# A helical minibinder against the loops of a Mov34/MPN/PAD-1 protein

A phenylalanine, set in a loop between an arginine and a tryptophan, was the landmark of this binding site. It belonged to the target, a Mov34/MPN/PAD-1 family protein from Pseudomonadota, and the binder was a helical miniprotein of 92 residues. All structures and binding outcomes here were computational predictions, and none was measured.

Target sequence: MTSRIFLLPDYRGRVLFDDRVLRHMYKYTQTRFWHCEAGGQLFSETPHESSVVVSVVSGPHLRDSRSRHNFVPDLTSATRDRQSQFSLGRHAVGLWHTHPEANPSPSNQDYETTWKYLEAFDGMMNGFLLVILGNYGNPFNMVVWMATTNKVDSWVKLTEA

Starting binder sequence: MKLTREQLKEAADALQKAYEALKKTVEAKKAANAKDKKKSSRHQAFIDAISINLEDVALLQKMLADPKPDLDHIQYGVKFLLNNLIEFIETA

Predicted starting complex, target first:
């Protein structure tokens, strides 16, 4: 059992992260105190289905802005990834990035960045995912949020199945 | 608040002792649950994570032995490892 499953609100279904996607993101976990944040985009062929399968992950890219406490994706690279995946039948369903603390929560910048993608996403999943990986102070600490508006109170932390 | 080299050395030495004790505790839990593959695998994941953090404690001690240590960087590392220690105590 290497995949991870999170429950969508109101019994609308679930989000499944396959093993390859998880391994990619875990590779960039900030396991050492000098490691920089990394991040990218998450893609699915099934953004509207009751079982949303996240099958592709992108990033980080060389032109991204990365520091121990900050990650800002290079927009040209991100756009190229979205266009490439769209040509293959996949849609951006979320963003991922790492945090230097073990038990992460979204920063104000995380909310702002996710909101900008949510506006572009056009409501394909009634929301947009924000995945944050904590550091190696907890080997299982991946948190998944679903955003439906630009208001913090409409962001829901998903429960892992 | 900025700590002195001596205070940071004391902090790193204390972290080493705490991480070593925690590692032994989780190793004992793994051994006691050897028949339960799920629990044993969970304990091993924590042992591996604790071991990586313990390697960083040793690195901080090495950096503190440098004639001109970067004390701000070392202090950041101490805070990083202290916060992780708290998380390990709560979840391991």
């Amino acid at each position: 059992m290497t995949s991870r499953i999170f429950l969508l609100p109101d019994y609308r279904g679930r989000v499944l992260f396959d093993d390859r996607v998880l391994r990619h993101m875990y590779k960039y976990t900030q396991t050492r105190f000098w490691h920089c944040e990394a991040g990218g985009q998450l893609f699915s062929e099934t953004p509207h289905e009751s079982s949303v399968v996240v099958s592709v992950v992108s990033g980080p890219h060389l032109r991204d802005s990365r520091s121990r406490h900050n990650f800002v994706p290079d927009l040209t690279s991100a756009t190229r990834d979205r266009q490439s995946q769209f040509s293959l039948g996949r849609h951006a369903v979320g963003l991922w990035h790492t945090h230097p603390e073990a038990n992460p929560s979204p920063s104000n910048q995380d909310y702002e960045t996710t909101w900008k993608y949510l506006e572009a996403f056009d409501g394909m999943m009634n929301g947009f995912l924000l995945v944050i990986l904590g550091n190696y102070g907890n080997p299982f600490n991946m948190v998944v949020w679903m955003a439906t508006t630009n208001k913090v109170d409409s962001w829901v932390k998903l429960t892992e199945a | 608040m900025k700590l002195t080299r001596e205070q940071l050395k004391e902090a790193a030495d204390a972290l080493q002792k705490a991480y070593e004790a925690l590692k032994k505790t989780v190793e004992a839990k793994k051994a006691a649950n050897a028949k339960d593959k799920k629990k044993s695998s969970r304990h091993q994941a924590f042992i591996d994570a604790i071991s990586i953090n313990l390697e960083d404690v040793a690195l901080l001690q090495k950096m503190l032995a440098d004639p001109k240590p970067d004390l701000d960087h070392i202090q950041y590392g101490v805070k990083f490892l202290l916060n992780n220690l708290i998380e390990f105590i709560e979840t391991a």

The landmark was the target's F33, flanked by R32 and W34. Other target loops contributed R68 and H69, A102, and the stretch from N135 to F140. The binder laid its second and third helices across this surface. Each step made one or two replacements in the binder and was compared with the best design so far.

## The faces of helices 2 and 3

The first step was A49Y+F80I. The binder's A49, in helix 2, lay against the target's Y136 and P139, while F80, in helix 3, touched the target's R32, F33 and N135. The calculation strongly disfavored the pair, and it was dropped. No reliable binding arrangement emerged. Tyrosine may have been too large for the alanine's space, or isoleucine a poor substitute for a flat ring, but the two effects could not be separated.

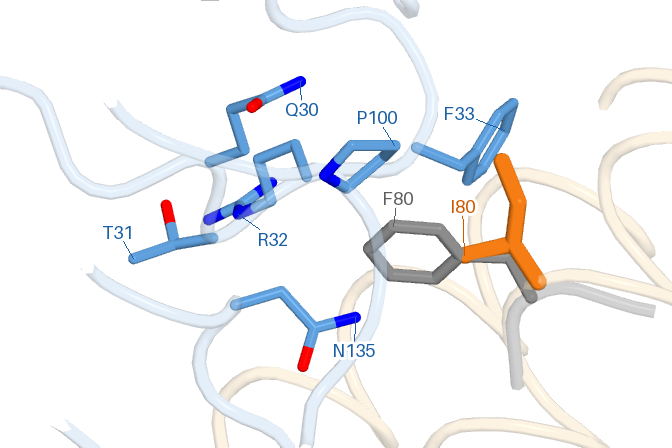
F80I laid onto the earlier design's pose near the target's R32, F33 and N135, with the old side chain gray, the new one orange and target residues blue. Only one of the repeated predictions is pictured each time, with dashes for its possible hydrogen bonds; some don't hold up in repeat predictions, and the text doesn't count them.

Next came D56E alone. This helix 2 aspartate formed a salt bridge with the target's R32 and rested against F33. Predicted binding was greatly reduced, so aspartate stayed. The model could not place the variant with confidence. Glutamate has the same charge but one more methylene group, which suggested that side-chain length mattered here.

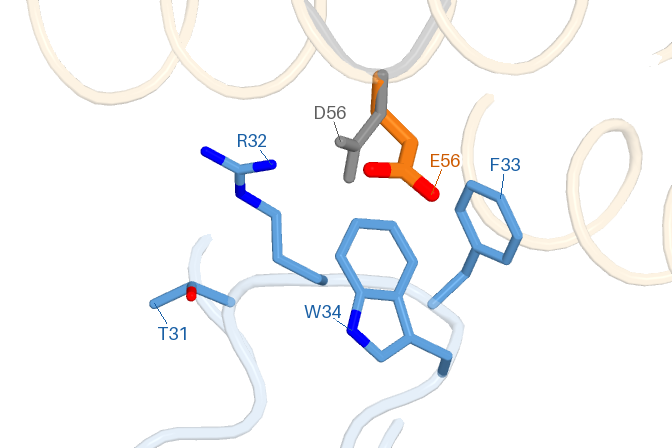
D56E laid onto the earlier design's pose beside the target's R32, F33 and W34.

D48N+E87L removed two negative charges. D48, in helix 2, had no stable contact with the target, and E87, in helix 3, touched the target's A102 and G137. Predicted binding was reduced and the pair was discarded. The docking was again uncertain. Leucine may have suited this loop surface poorly, although a contribution from D48N could not be excluded.

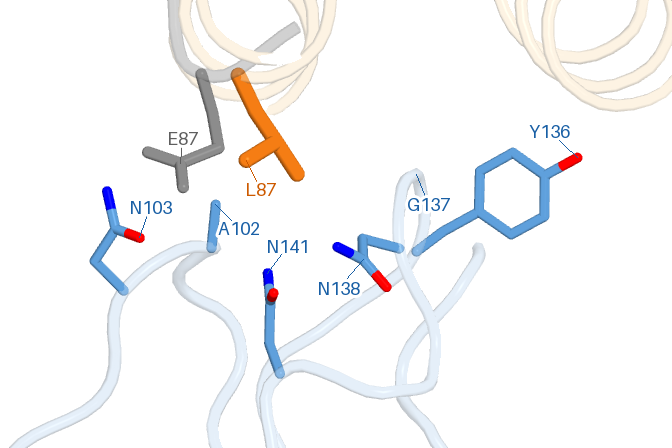
E87L near the target's A102, Y136, G137 and N138.

I52S+L60G shrank two hydrophobic residues of helix 2. I52 had leaned on the target's R32 and Y136, and L60 on F33. This step was heavily disfavored by the calculation and was not kept. With no dependable pose, the reason could only be inferred: both replacements removed nonpolar surface, and glycine also tends to destabilize a helix.

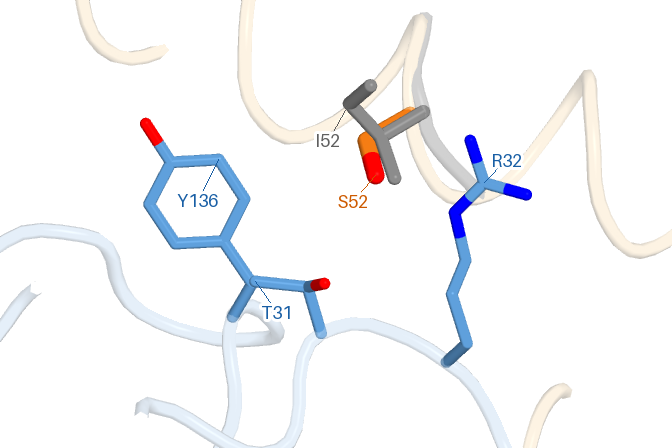
I52S laid onto the earlier design's pose near the target's T31, R32 and Y136.

A45F+F80A added a ring to helix 2 and took one from helix 3. A45 had touched the target's F140, and F80 still lay against the target's R32, F33 and N135. Predicted binding was sharply reduced, leaving the starting design in place. No convincing complex was modelled. Both variants lacking F80 had fared badly, consistent with a need for its ring, but each carried a second replacement.

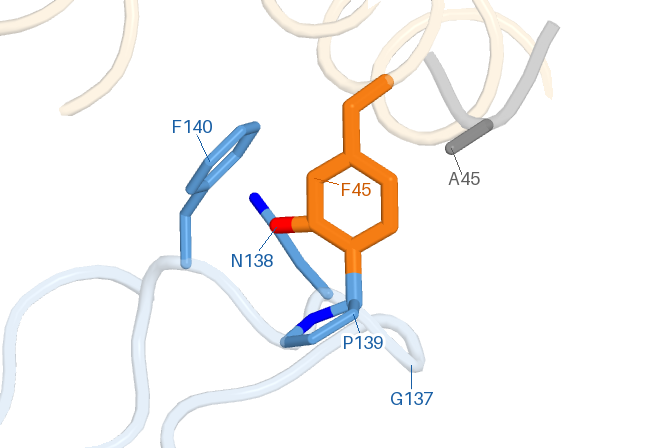
A45F beside the target's G137, N138, P139 and F140.

## The two ends of helix 3

In L64A+H73F, the helix 2 leucine had no lasting target contact. H73, early in helix 3, touched the target's F33 and hydrogen-bonded to its R68. The calculation favored this step, and it became the best design so far. F73 lay against the target's F33, W34 and R68, the binder's L59 gained contact with F33, and A64 stayed clear of the target. A nonpolar ring between two aromatics and an arginine plausibly outweighed the lost hydrogen bond, though H73F was not tested alone.

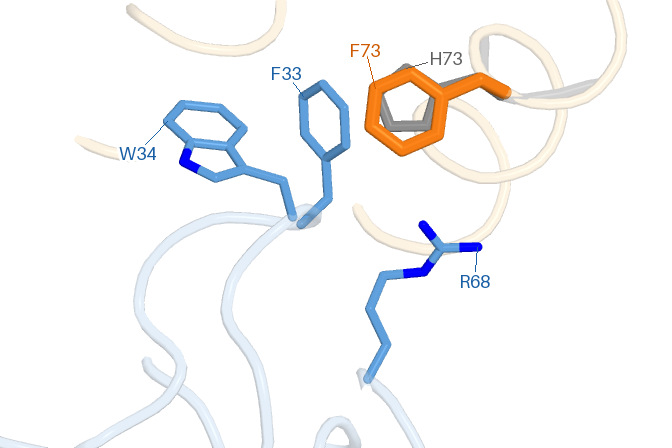
H73F among the target's F33, W34 and R68.

E87Y changed the far end of the same helix. In the current model, E87 touched the target's A102, G137 and N138 and hydrogen-bonded to N138. Predicted binding was improved, and the tyrosine was carried forward. Y87 met the target's A102, N103 and Y136. Elsewhere, the binder's F80 reached the target's P100, F88 reached Y136, and Y76 gained a hydrogen bond to the backbone of R68. The binder's R42 and A45 let go of the target's F140, and F46 of P139. A broad ring with a polar tip probably fitted these loops better than glutamate; the earlier leucine variant hinted that hydrophobicity alone was not enough.

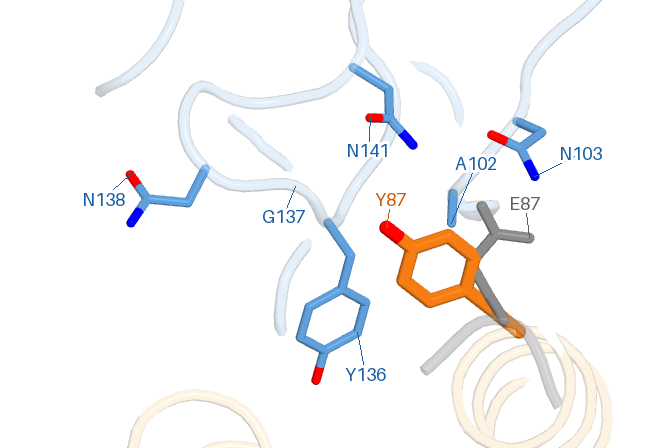
E87Y near the target's A102, N103, Y136 and N138.

## Around the target's R32–W34 loop, and behind the contact face

D56E+G77L lengthened two residues facing the target's F33. D56 held its salt bridge to the target's R32 and now touched both F33 and W34, while G77, in helix 3, only grazed F33. The result was a large reduction in predicted binding, and neither replacement was retained. E56 kept the salt bridge but lost W34, and L77 pressed against F33. The binder's L60 lost the target's F33, F73 lost W34, and Y76 lost its backbone hydrogen bond to R68. The added bulk may have displaced these neighbors, although D56E could have accounted for the outcome by itself.

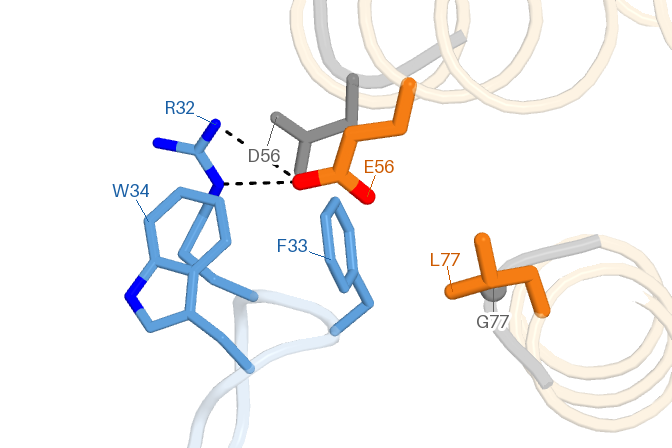
D56E and G77L beside the target's R32, F33 and W34.

A58K+L81V altered one position each in helices 2 and 3, neither in steady contact with the target. The pair was favored by the calculation and joined the best design so far. K58 and V81 made no steady target contacts either, and the binder's Y76 lost its hydrogen bond to the backbone of the target's R68. The contacts did not explain the gain.

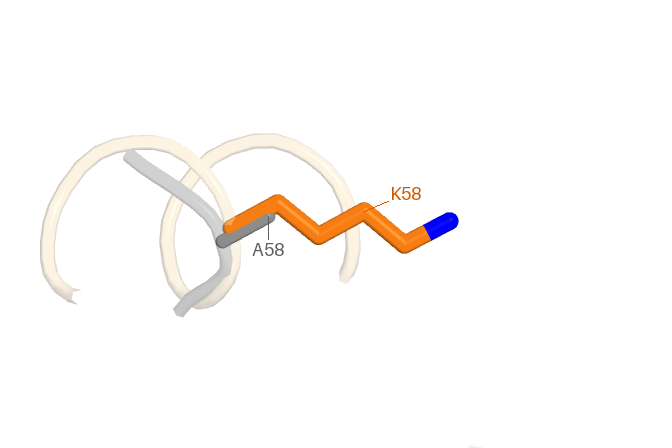
A58K, with no target residue close enough to be drawn.

D56E+G77F followed. As before, D56 bridged to the target's R32 and touched F33 and W34, and G77 just brushed F33. The calculation disfavored this combination by a wide margin, and it was set aside. It gave no trustworthy pose. Crowding near the target's F33 was possible, but the accompanying glutamate prevented a separate verdict on position 77.

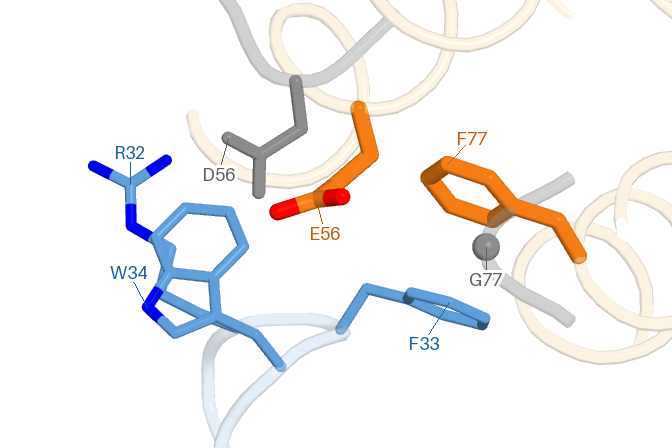
D56E and G77F near the target's R32, F33 and W34.

D56E was then made alone in the updated binder, whose aspartate still contacted the target's R32, F33 and W34. Predicted binding was again much reduced, and D56 remained. E56 preserved the salt bridge and touched all three residues, but the binder's L59 lost the target's W34. That small change hardly explained so large an effect. The shorter side chain probably allowed a better fit against the loop, and an intact salt bridge was no guarantee of a good prediction.

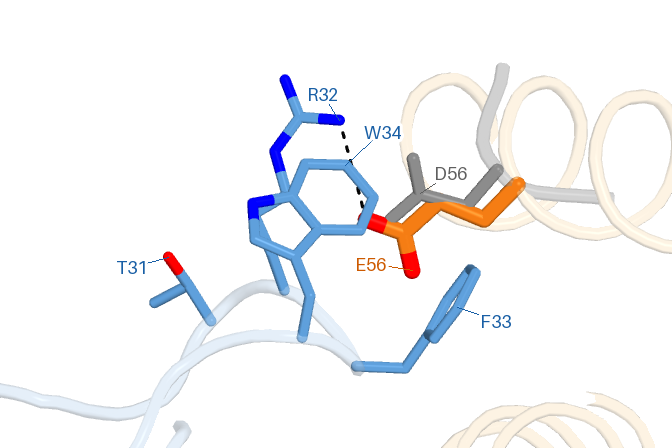
D56E next to the target's T31, R32, F33 and W34.

## Position 73 and the binder's outer positions

I52F+F73R replaced an isoleucine that touched the target's R32 and a phenylalanine that touched its F33, W34 and R68. The calculation came out strongly against the pair, which was not adopted. F52 made no stable target contact, and R73 put a positive charge close to the target's R68. Lost packing and charge repulsion were both plausible causes.

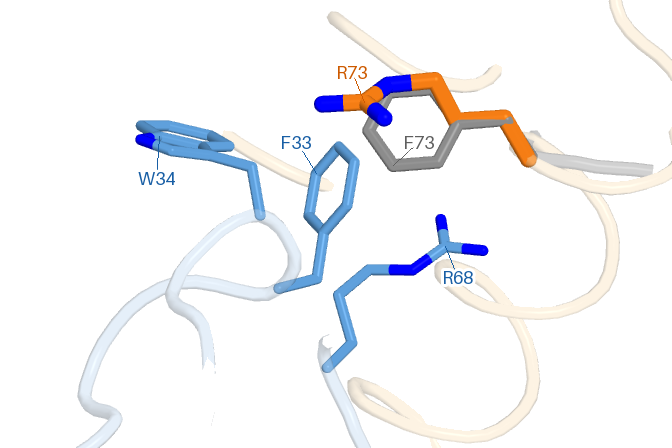
F73R near the target's F33, W34 and R68.

K68N changed a binder loop lysine that had no regular contact with the target. Predicted binding was essentially unchanged, and the lysine was retained. N68 also stayed out of the interface, which probably explained the indifference.

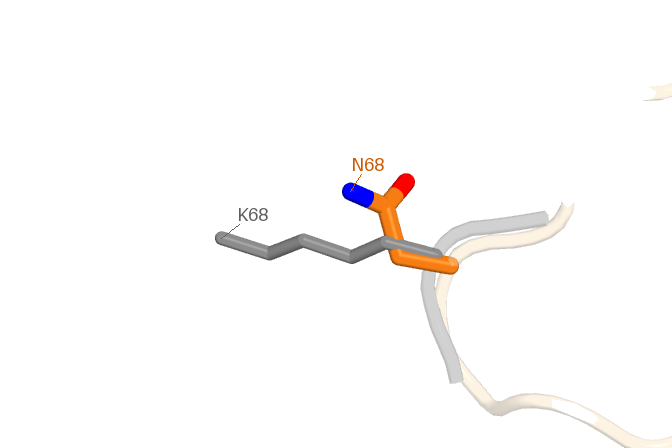
The binder's K68N, with no target residue near enough to be shown.

A12L+K79E involved helices 1 and 3, at positions lacking persistent target contacts. Predicted binding stayed about level, so the best design so far stood. Neither new side chain engaged the target, and even the charge reversal appeared to be tolerated.

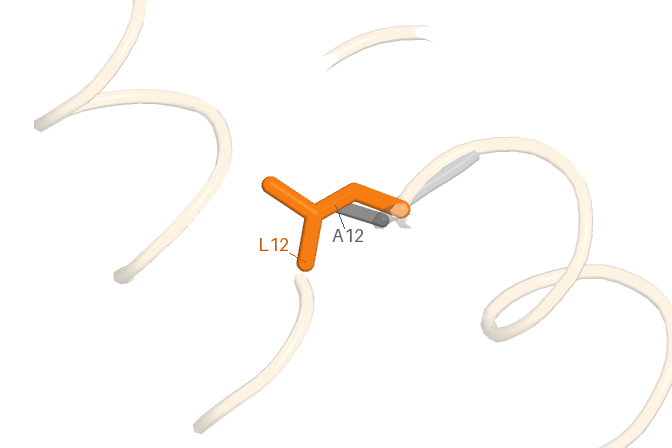
A12L, with no target residue within drawing range.

In N53H+F73I, the helix 2 asparagine had hydrogen-bonded to the target's Y136, and F73 had contacted the target's F33, W34 and R68. Predicted binding was greatly reduced, and both original residues were kept. H53 had no steady contact, and I73 only skimmed the target's F33 and R68. The binder's N84 lost contact with the target's Y136, while F46 gained it and Y76 recovered its backbone hydrogen bond to R68. Isoleucine probably lacked the reach of the ring, but the missing N53 hydrogen bond may have mattered too.

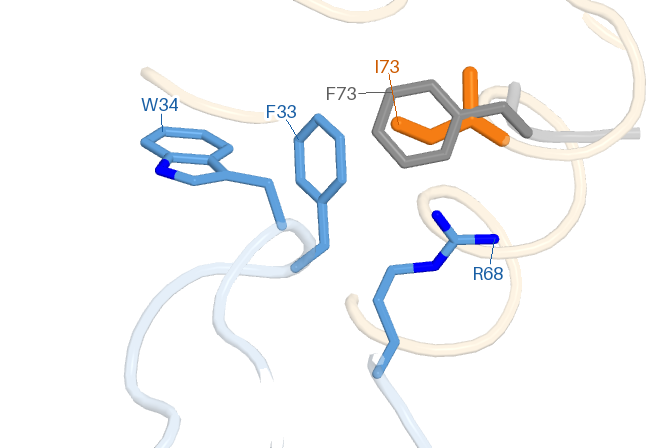
F73I beside the target's F33, W34 and R68.

## The interface as a whole

The best design overall carried A58K+L64A+H73F+L81V+E87Y. Its predicted binding was greatly improved over the start, and its interface was modelled with confidence.

Final binder sequence: MKLTREQLKEAADALQKAYEALKKTVEAKKAANAKDKKKSSRHQAFIDAISINLEDVKLLQKMAADPKPDLDFIQYGVKFVLNNLIYFIETA

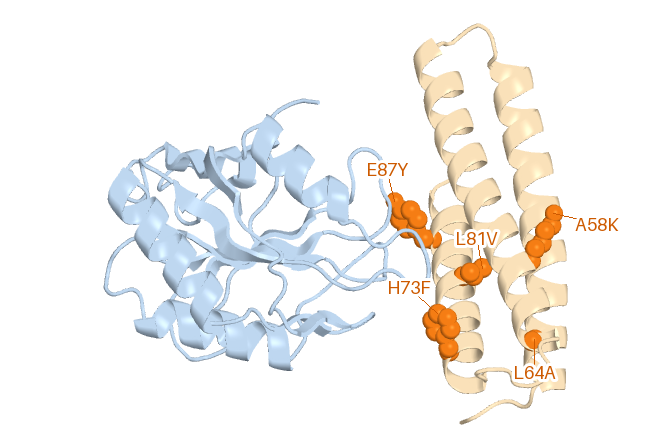
The final complex, with the target pale blue, the binder pale orange and the side chains that differ from the start as orange spheres.

The predictions favored a largely nonpolar cradle for the target's F33, built from the binder's L59, L60 and M63 and the rings of F73, Y76 and F80. At binder position 73, they preferred phenylalanine, which also reached the target's W34 and R68. For the target's R32, they favored the short acid D56, with I52 alongside. The target's Y136 was enclosed by the binder's A49, N84, Y87 and F88, with hydrogen bonds from N53 to the target's Y136 and from N84 to its N135. Several of these positions were never varied, so their importance was inferred from contacts alone.

The best-isolated preferences were tyrosine over glutamate at binder position 87 and aspartate over glutamate at 56. On the weaker evidence of paired replacements, the predictions favored keeping I52, N53, L60 and F80, and keeping positions 45, 49 and 77 small. They also argued against removing the ring at 73, whether for a branched side chain or for a positive charge beside the target's R68.